# Reading an antibody interface on a glutaredoxin family protein, one change at a time

The target is a glutaredoxin family protein from Bacillaceae: MNIVVYSHSNCIYCNHQKQWMEENNIEFQEKDIKNDQESYMEFLKIKAPGTPFTIIKTKKTEHQIIGFNKEQLTKLLLQPNRMEQ

The starting binder is an antibody Fv, given as its heavy chain (H:) and light chain (L:): VH: DVQLQESGPSLVKPSQTLSLTCSVTGDIKNIGYWSWIRKFPGNRLEYMGFVENDGGTLYNPSLKSRISITRDTSKNQYYLDLNSVTTEDTATYYCANGDLDYWGQGTLVTVSA VL: DIVLTQSPATLSVTPGNSVSLSCRASQSIDILLHWYQQKSHESPRLLIKYIEALESGIPSRFSGSGSGTDFTLSINSVETEDFGMYFCQQDTNGGITFGGGTKLEIK

A model of the two together, with the target as the first chain:
Amino acid sequence: MNIVVYSHSNCIYCNHQKQWMEENNIEFQEKDIKNDQESYMEFLKIKAPGTPFTIIKTKKTEHQIIGFNKEQLTKLLLQPNRMEQ
Amino acid sequence: DVQLQESGPSLVKPSQTLSLTCSVTGDIKNIGYWSWIRKFPGNRLEYMGFVENDGGTLYNPSLKSRISITRDTSKNQYYLDLNSVTTEDTATYYCANGDLDYWGQGTLVTVSA
Amino acid sequence: DIVLTQSPATLSVTPGNSVSLSCRASQSIDILLHWYQQKSHESPRLLIKYIEALESGIPSRFSGSGSGTDFTLSINSVETEDFGMYFCQQDTNGGITFGGGTKLEIK
């Protein structure tokens, strides 16, 4: 399972999501669009609708989560029988 | 699409609790948090706070001692409680999704003796 | 709190002319500046996210510009349906705040 979060370090919603992910020991790759030009160009190329924007990839599926949606993240990452390996 | 509608009393007495309900319909699967905003006479907007679908909250610090935002996701309803109101709490109250791109129609609440 | 100061408070314009509305932040808010329109008896409507990204369904006569602390909403060739209130909004770690608004009215 691969988890990527496009975030902005000054975005209030992004900081709430990252804090929650850290508190739940969820490892993820942060793509910081404020401080990393490559991440910003990727954000624009994929036409992300805003920050945070989370992409969760497994062998079988991809989930794209717009904004901080704790309910969806919990279902995908913290529930029993979560995402296929 | 998404529709939001505020409901509750239009008149509240000072020192009482203002309680409002936001009822939401439509394609809400990708919406994870819900906001309350108010507009005072004179057109000033104030962000009040949000509630996440799992119950987590963020409140405007100026309201933190008086505000409670809660939810019942089985009914798709989100609630605002504002304690100890004064006439300065007279405003039109809106609910919206967390990103503030879908807004309810607003409901005017007057606080007067 | 981050204060957003909008100017002018009121702008009178004849339809067909172009206008610019100013929003200034008390400190840098990076790209986290958004614009709303509110017509009489309606709810606020999101026009622009992240300084310059037009929302779906918003006419191309609307545009946004600026950076850091100084931001502008521009309307080319104002139409009669454009009259109403305009608010800027920011969502940085300093909290979520709105500007005081600019009323766009017919001259």

Every structure and every verdict on binding here is computed from a modelled interface, not measured. Numbering is sequential along each chain, and residues without a prefix belong to the target.

## CDR-H2 and CDR-L1

What does a smaller, non-aromatic side chain do in CDR-H2, in the mutant H:F50L?

Result: H:F50L is a poorer predicted binder than the starting design, which stays the current lead. In that lead, H:F50 packs against the target's Y13. For the mutant, the model settles on no trustworthy arrangement, so there are no new contacts to compare and the cause stays open.

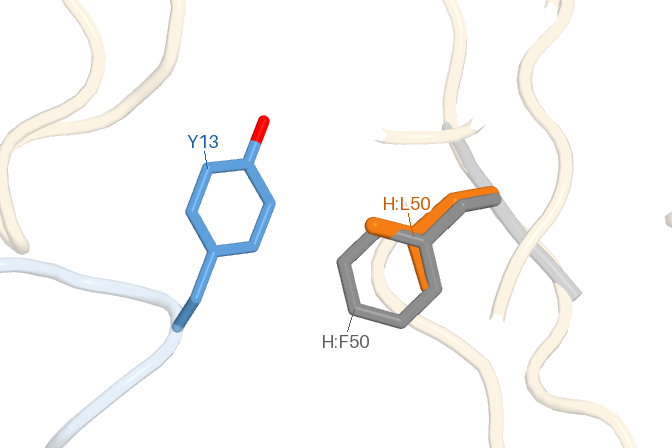
Close-up of H:F50L laid onto the earlier design's pose, with the old side chain gray, the new one orange and the target's Y13 blue. Each close-up shows one of several predicted models, with close polar atoms joined by dashes; the description keeps to bonds found in a majority of the models.

And if a greasy residue in CDR-L1 becomes polar, as in L:L32N?

Result: This change is expected to hurt, and the current lead is kept. L:L32 rests against the target's N10 and C11. The mutant's interface cannot be placed with confidence, so the fate of those contacts is unknown. A likely reason is that polar asparagine is a weaker packing partner than leucine.

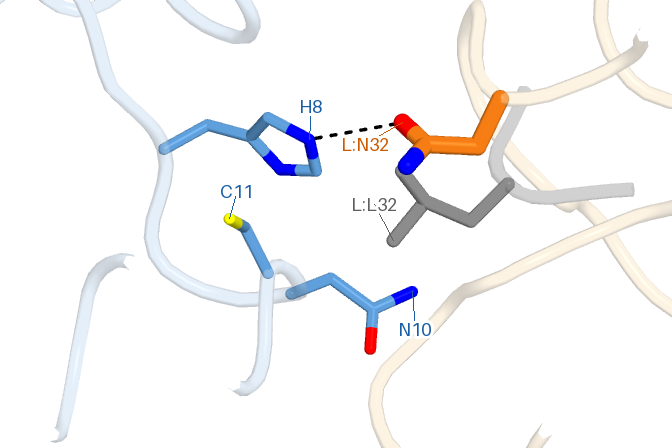
Close-up of L:L32N with the target's H8, N10 and C11.

## CDR-H1, CDR-H3 and CDR-L2

What happens when four changes arrive together: H:G32V in CDR-H1, H:D99N in CDR-H3, and L:E52L and L:A53G in CDR-L2?

Result: The combination is predicted to stabilize the complex by a large margin, and it becomes the current lead. H:G32 only grazes the target's F68 and N69, while H:V32 packs on N69. H:D99 and L:E52 have no steady partner, whereas H:N99 reaches P49 and L:L52 packs on Y40 and L44. L:G53 makes only slight contact with L44.

The binder also shifts on the target. H:K29 gains a backbone hydrogen bond to N69, H:N30 packs on I66, and H:E52 trades its salt bridge with K70 for a hydrogen bond to Y13. H:Y33 no longer packs on F68, and H:N53 loses its hydrogen bond to E71. New nonpolar contact probably helps, but the four changes cannot be ranked against one another.

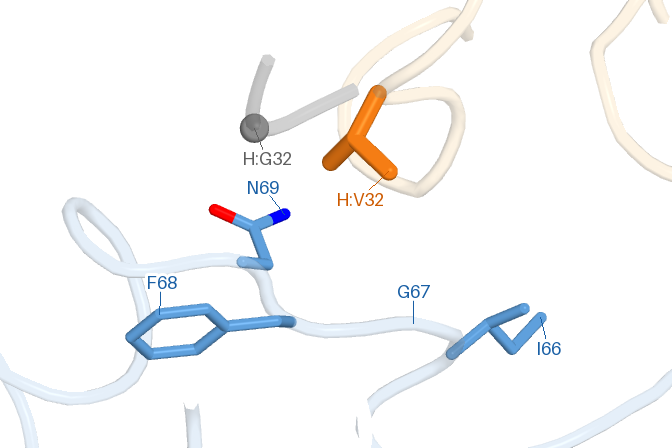
Close-up of H:G32V with the target's I66, G67, F68 and N69.

Does CDR-L2 need that leucine, or will a small polar residue do, as in L:L52S?

Result: The mutant is a far poorer predicted binder, so L:L52 stays in the current lead. The leucine packs on the target's Y40 and L44; the serine keeps only a hydrogen bond to Y40. Nearby, L:K49 loses its hydrogen bond to the backbone of P49. The inference is that one polar contact does not repay the lost nonpolar packing.

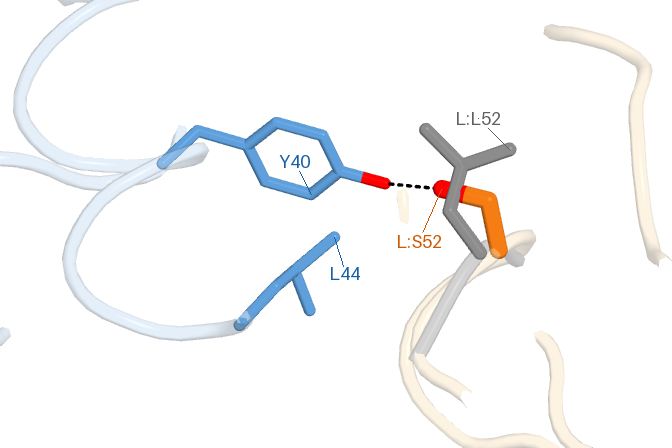
Close-up of L:L52S with the target's Y40 and L44.

## CDR-H2 and CDR-L3

Can two positions lose their polar groups at once, with H:E52V in CDR-H2 and L:T92V in CDR-L3?

Result: The pair is expected to help, and it is carried forward as the current lead. H:E52 both packs on the target's Y13 and hydrogen-bonds to it; H:V52 keeps the packing alone. L:V92 packs on N10, just as L:T92 does.

Around them, H:Y33 gains a hydrogen bond to the backbone of F68, L:Y50 now packs on I33, and L:N93 pairs backbone to backbone with N10 in place of its earlier backbone bond to that residue. In exchange, H:N30 lets go of I66 and L:L32 of N10. Valine may suit the aromatic face of Y13, but the two changes are not separated.

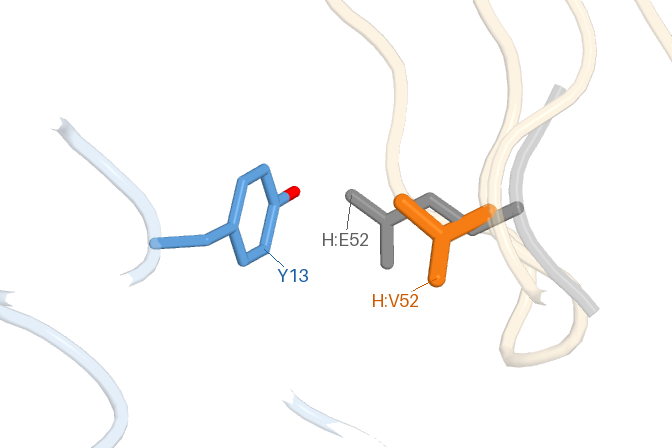
Close-up of H:E52V with the target's Y13.

How does the interface respond when H:Y33G, H:F50L, H:L58M and L:Y50V are combined, touching CDR-H1, CDR-H2 and CDR-L2?

Result: This mutant is a poorer predicted binder, and the current lead holds. H:Y33 packs on the target's Y13 and G67 and hydrogen-bonds to the backbone of F68; H:G33 has no steady contact. L:Y50 packs on I33, F43 and G50 and makes a backbone hydrogen bond to Y40, while L:V50 packs only on Y40. H:L50 and H:M58 both turn to I66 in a different overall pose. Losing two large aromatic side chains may well matter, though no single change can be blamed.

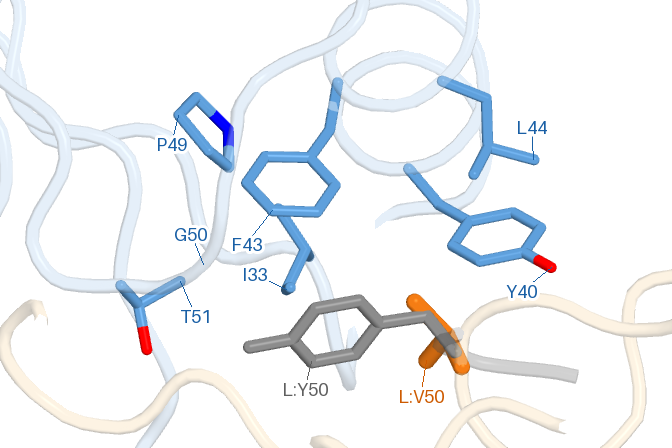
Close-up of L:Y50V with the target's I33, Y40, F43, L44, P49, G50 and T51.

## CDR-L3, CDR-L1 and CDR-H2

Is there something to gain by giving CDR-L3 a side chain where it has none, in L:G94N?

Result: The predicted binding is about the same, so the current lead is unchanged. L:G94 merely brushes the target's I12, whereas L:N94 packs on it and hydrogen-bonds to its backbone. The contacts do not explain why this apparent gain brings no benefit.

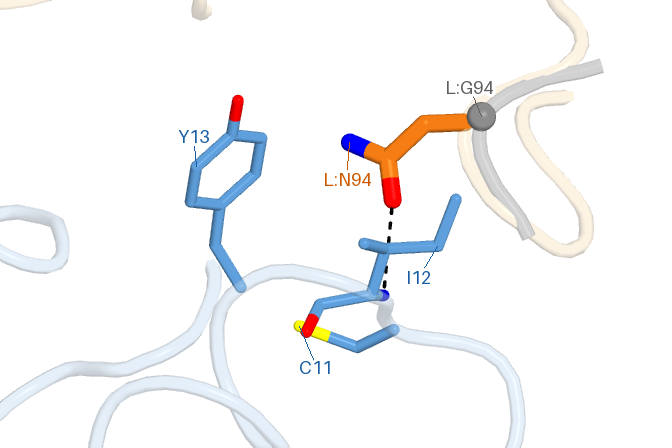
Close-up of L:G94N with the target's C11, I12 and Y13.

Would a larger, aromatic side chain serve CDR-L1 better, as in L:I31F?

Result: The change is predicted to destabilize the complex strongly, and it is not kept. L:I31 packs on the target's I33 and Y40. L:F31 touches those two and also H8 and K34, yet L:D30 loses its contact with K34, and L:Y50 loses its contact with I33. Phenylalanine's extra bulk probably crowds its neighbors.

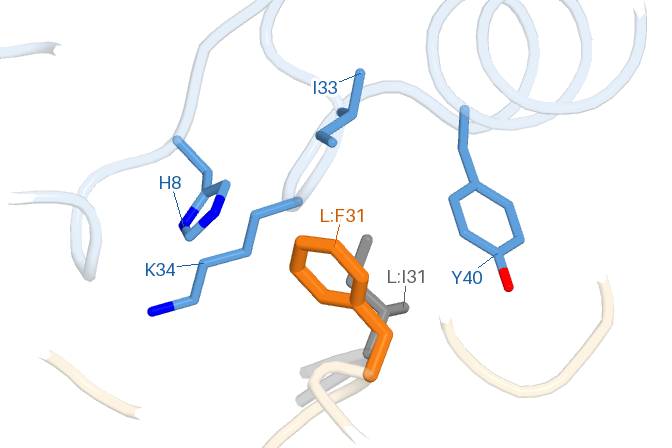
Close-up of L:I31F with the target's H8, I33, K34 and Y40.

What does H:F50L do by itself in the current lead, whose surroundings differ from those of the starting design?

Result: Here it is a better predicted binder, and H:L50 enters the current lead. Both phenylalanine and leucine pack on the target's Y13, so the listed contacts do not account for the gain. The same change is expected to hurt in the starting design, so its value seems to depend on the rest of the interface.

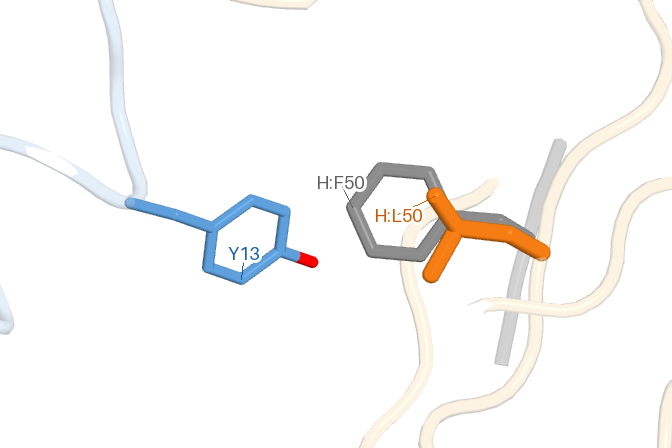
Close-up of H:F50L with the target's Y13.

With H:L50 in place, how does L:I31F fare in CDR-L1?

Result: It is again expected to hurt, plainly though less severely than before, and the current lead keeps L:I31. The contacts change in the same way: the phenylalanine reaches H8 and K34 as well as I33 and Y40, while L:D30 loses K34 and L:Y50 loses I33. Crowding remains the likely reason.

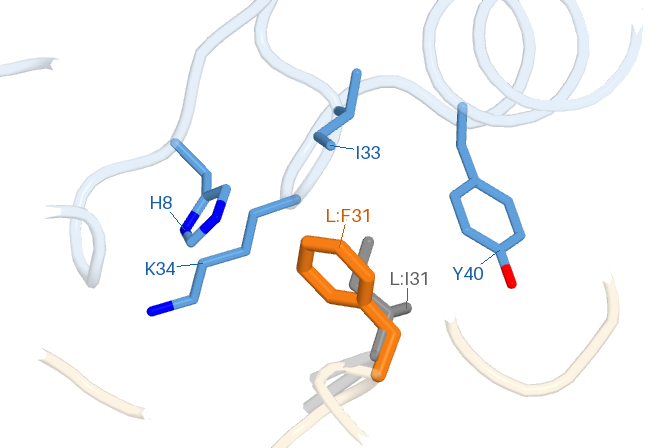
Close-up of L:I31F, in the design carrying H:L50, with the target's H8, I33, K34 and Y40.

## CDR-H3 and CDR-L2, with their neighbors

What if H:V32T, H:N99V, L:G53W and L:V92L are made together, across CDR-H1, CDR-H3, CDR-L2 and CDR-L3?

Result: The mutant is a far poorer predicted binder, and the current lead stands. The pose is different. H:V32 packs on the target's N69, but H:T32 hydrogen-bonds to Q64. H:N99 packs on P49, but H:V99 moves to K47. L:V92 sits on N10, but L:L92 sits on Y13. L:W53 finds no steady contact, where L:G53 at least grazes L44. With everything moving at once, the contacts cannot show which change does the harm.

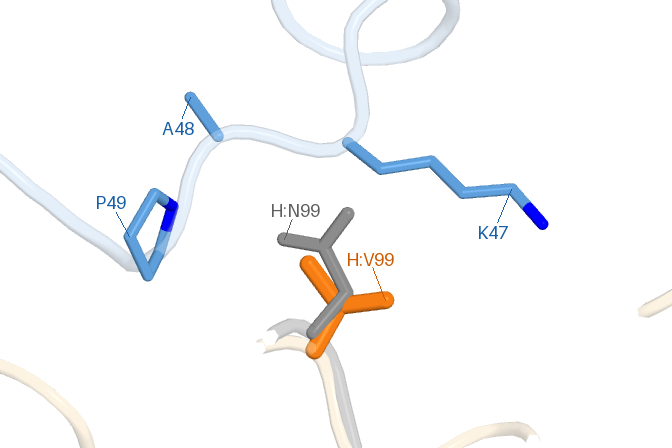
Close-up of H:N99V, with the old binder laid onto the new pose and the target's K47, A48 and P49.

Can CDR-L2 tolerate an acid and a small polar residue together, in L:Y50D with L:L52S?

Result: The pair is predicted to destabilize the complex greatly, so neither is kept. L:Y50 packs on I33, F43 and G50 with a backbone hydrogen bond to Y40, and L:L52 packs on Y40 and L44. The model offers no dependable pose for the mutant. Both changes put polar groups beside nonpolar target residues, a plausible cause. L:L52S is already harmful alone, so the share due to L:Y50D is unclear.

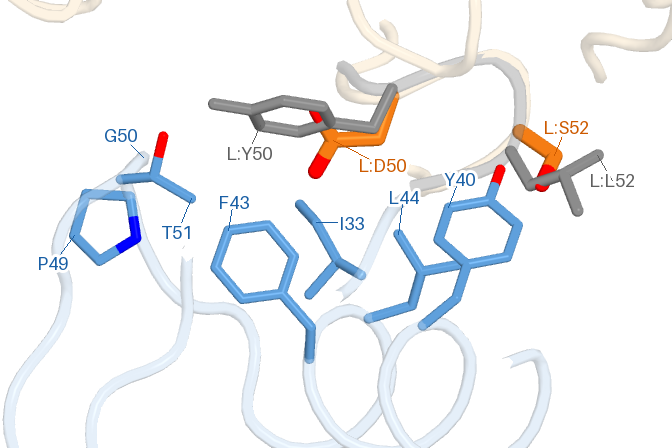
Close-up of L:Y50D and L:L52S laid onto the earlier design's pose, with the target's I33, Y40, F43, L44, P49, G50 and T51.

Does CDR-H3 prefer a nonpolar side chain at its tip contact, in H:N99L?

Result: The prediction barely moves, and the current lead keeps H:N99. Asparagine and leucine both pack on the target's P49. H:K29 gains a backbone hydrogen bond to N69, with no clear benefit. Shared contact with P49 may be why the two are interchangeable.

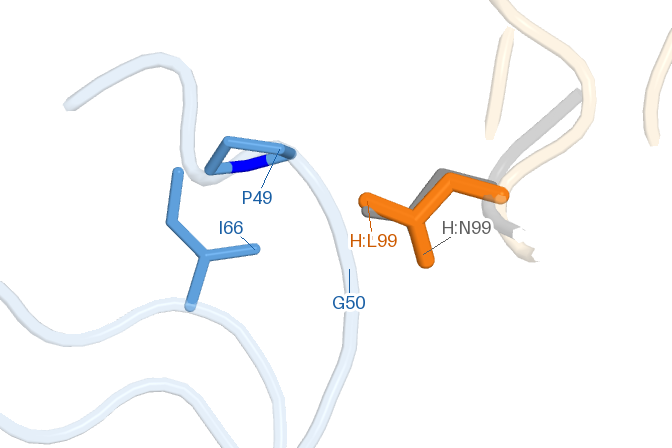
Close-up of H:N99L with the target's P49, G50 and I66.

How much do H:L58 in CDR-H2 and L:I51 in CDR-L2 matter, judged by the double mutant H:L58N with L:I51S?

Result: Predicted binding is essentially level, and the current lead is retained. H:L58 only skims the target's I12 and Y13, and H:N58 only Y13. L:I51 and L:S51 each graze Y40. L:K49 stops packing on P49, without visible cost. Side chains with so little contact probably have little to lose.

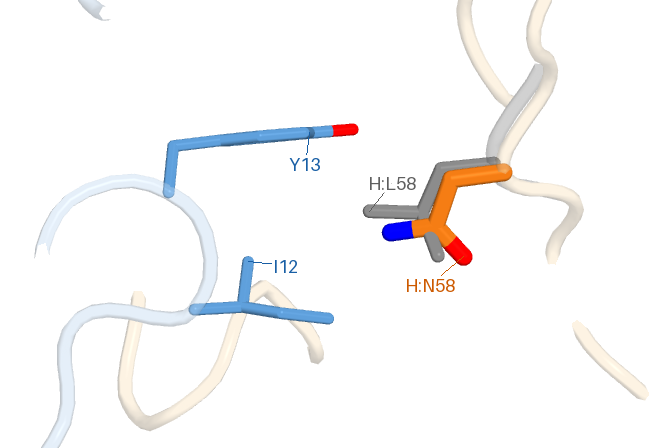
Close-up of H:L58N with the target's I12 and Y13.

What follows from H:Y33F in CDR-H1, H:D101W in CDR-H3, L:D30Y in CDR-L1 and L:Y50R in CDR-L2, all at once?

Result: This is a far poorer predicted binder, and the current lead remains. There, H:Y33 packs on Y13 and G67 and hydrogen-bonds to the backbone of F68, L:D30 packs on K34, L:Y50 packs on I33, F43 and G50, and H:D101 just brushes P49. No confident arrangement emerges for the mutant. Placing a charged arginine among nonpolar target residues is one plausible problem, but the four effects cannot be separated.

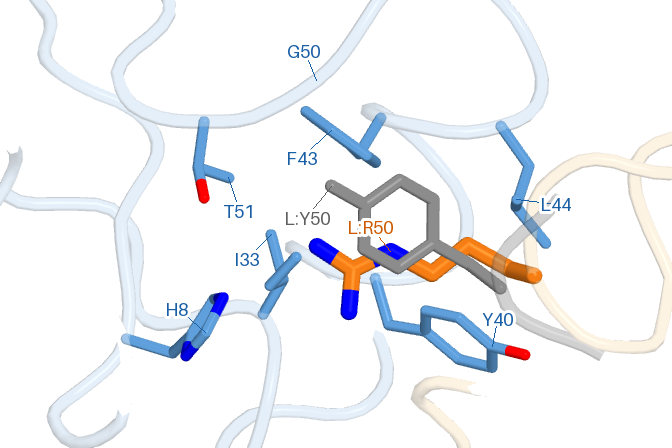
Close-up of L:Y50R laid onto the earlier design's pose, with the target's H8, I33, Y40, F43, L44, G50 and T51.

## The whole interface

The best design overall is the one carrying H:G32V, H:F50L, H:E52V, H:D99N, L:E52L, L:A53G and L:T92V, a far better predicted binder than the start: VH: DVQLQESGPSLVKPSQTLSLTCSVTGDIKNIVYWSWIRKFPGNRLEYMGLVVNDGGTLYNPSLKSRISITRDTSKNQYYLDLNSVTTEDTATYYCANGNLDYWGQGTLVTVSA VL: DIVLTQSPATLSVTPGNSVSLSCRASQSIDILLHWYQQKSHESPRLLIKYILGLESGIPSRFSGSGSGTDFTLSINSVETEDFGMYFCQQDVNGGITFGGGTKLEIK

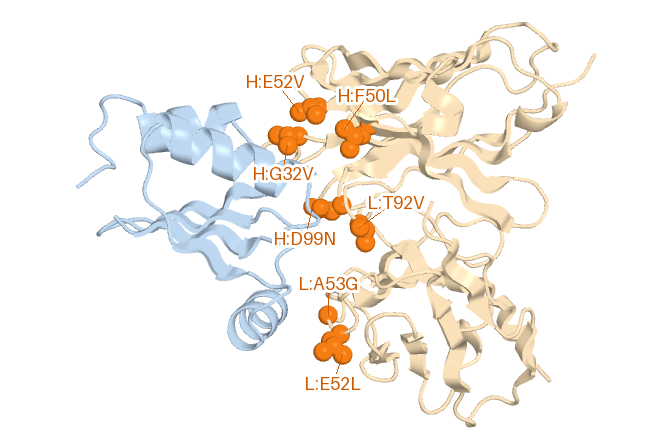
The whole final complex, with the target pale blue, the binder pale orange and the side chains that differ from the start shown as orange spheres.

## What this target wants from a binder

The predictions favor a nonpolar light-chain contact above all. L:52 wants leucine against Y40 and L44, and serine there is costly even alone. L:31 wants isoleucine rather than bulkier phenylalanine, which hurts in two backgrounds. L:32 favors leucine over asparagine, though that is tested only in the starting design.

Tyrosine looks valuable at L:50, beside I33 and F43, and at H:33, beside Y13 and F68. Every replacement at either position comes in a losing combination, so this is likely rather than isolated. L:D30, an acid beside the basic K34, is also worth keeping, with the same doubt.

Around Y13, the predictions favor leucine at H:50 in the final background, and valine at H:52, though the latter arrives together with L:T92V. Valine at H:32 belongs to a strong combination but is never tested alone. H:99 accepts asparagine or leucine against P49, and L:94, H:58 and L:51 look forgiving.

What to avoid is polar replacement at L:52, added bulk at L:31 and, more tentatively, charge at L:50. More contacts do not guarantee better predicted binding, and a change that fails in one background can deserve another look in a different one.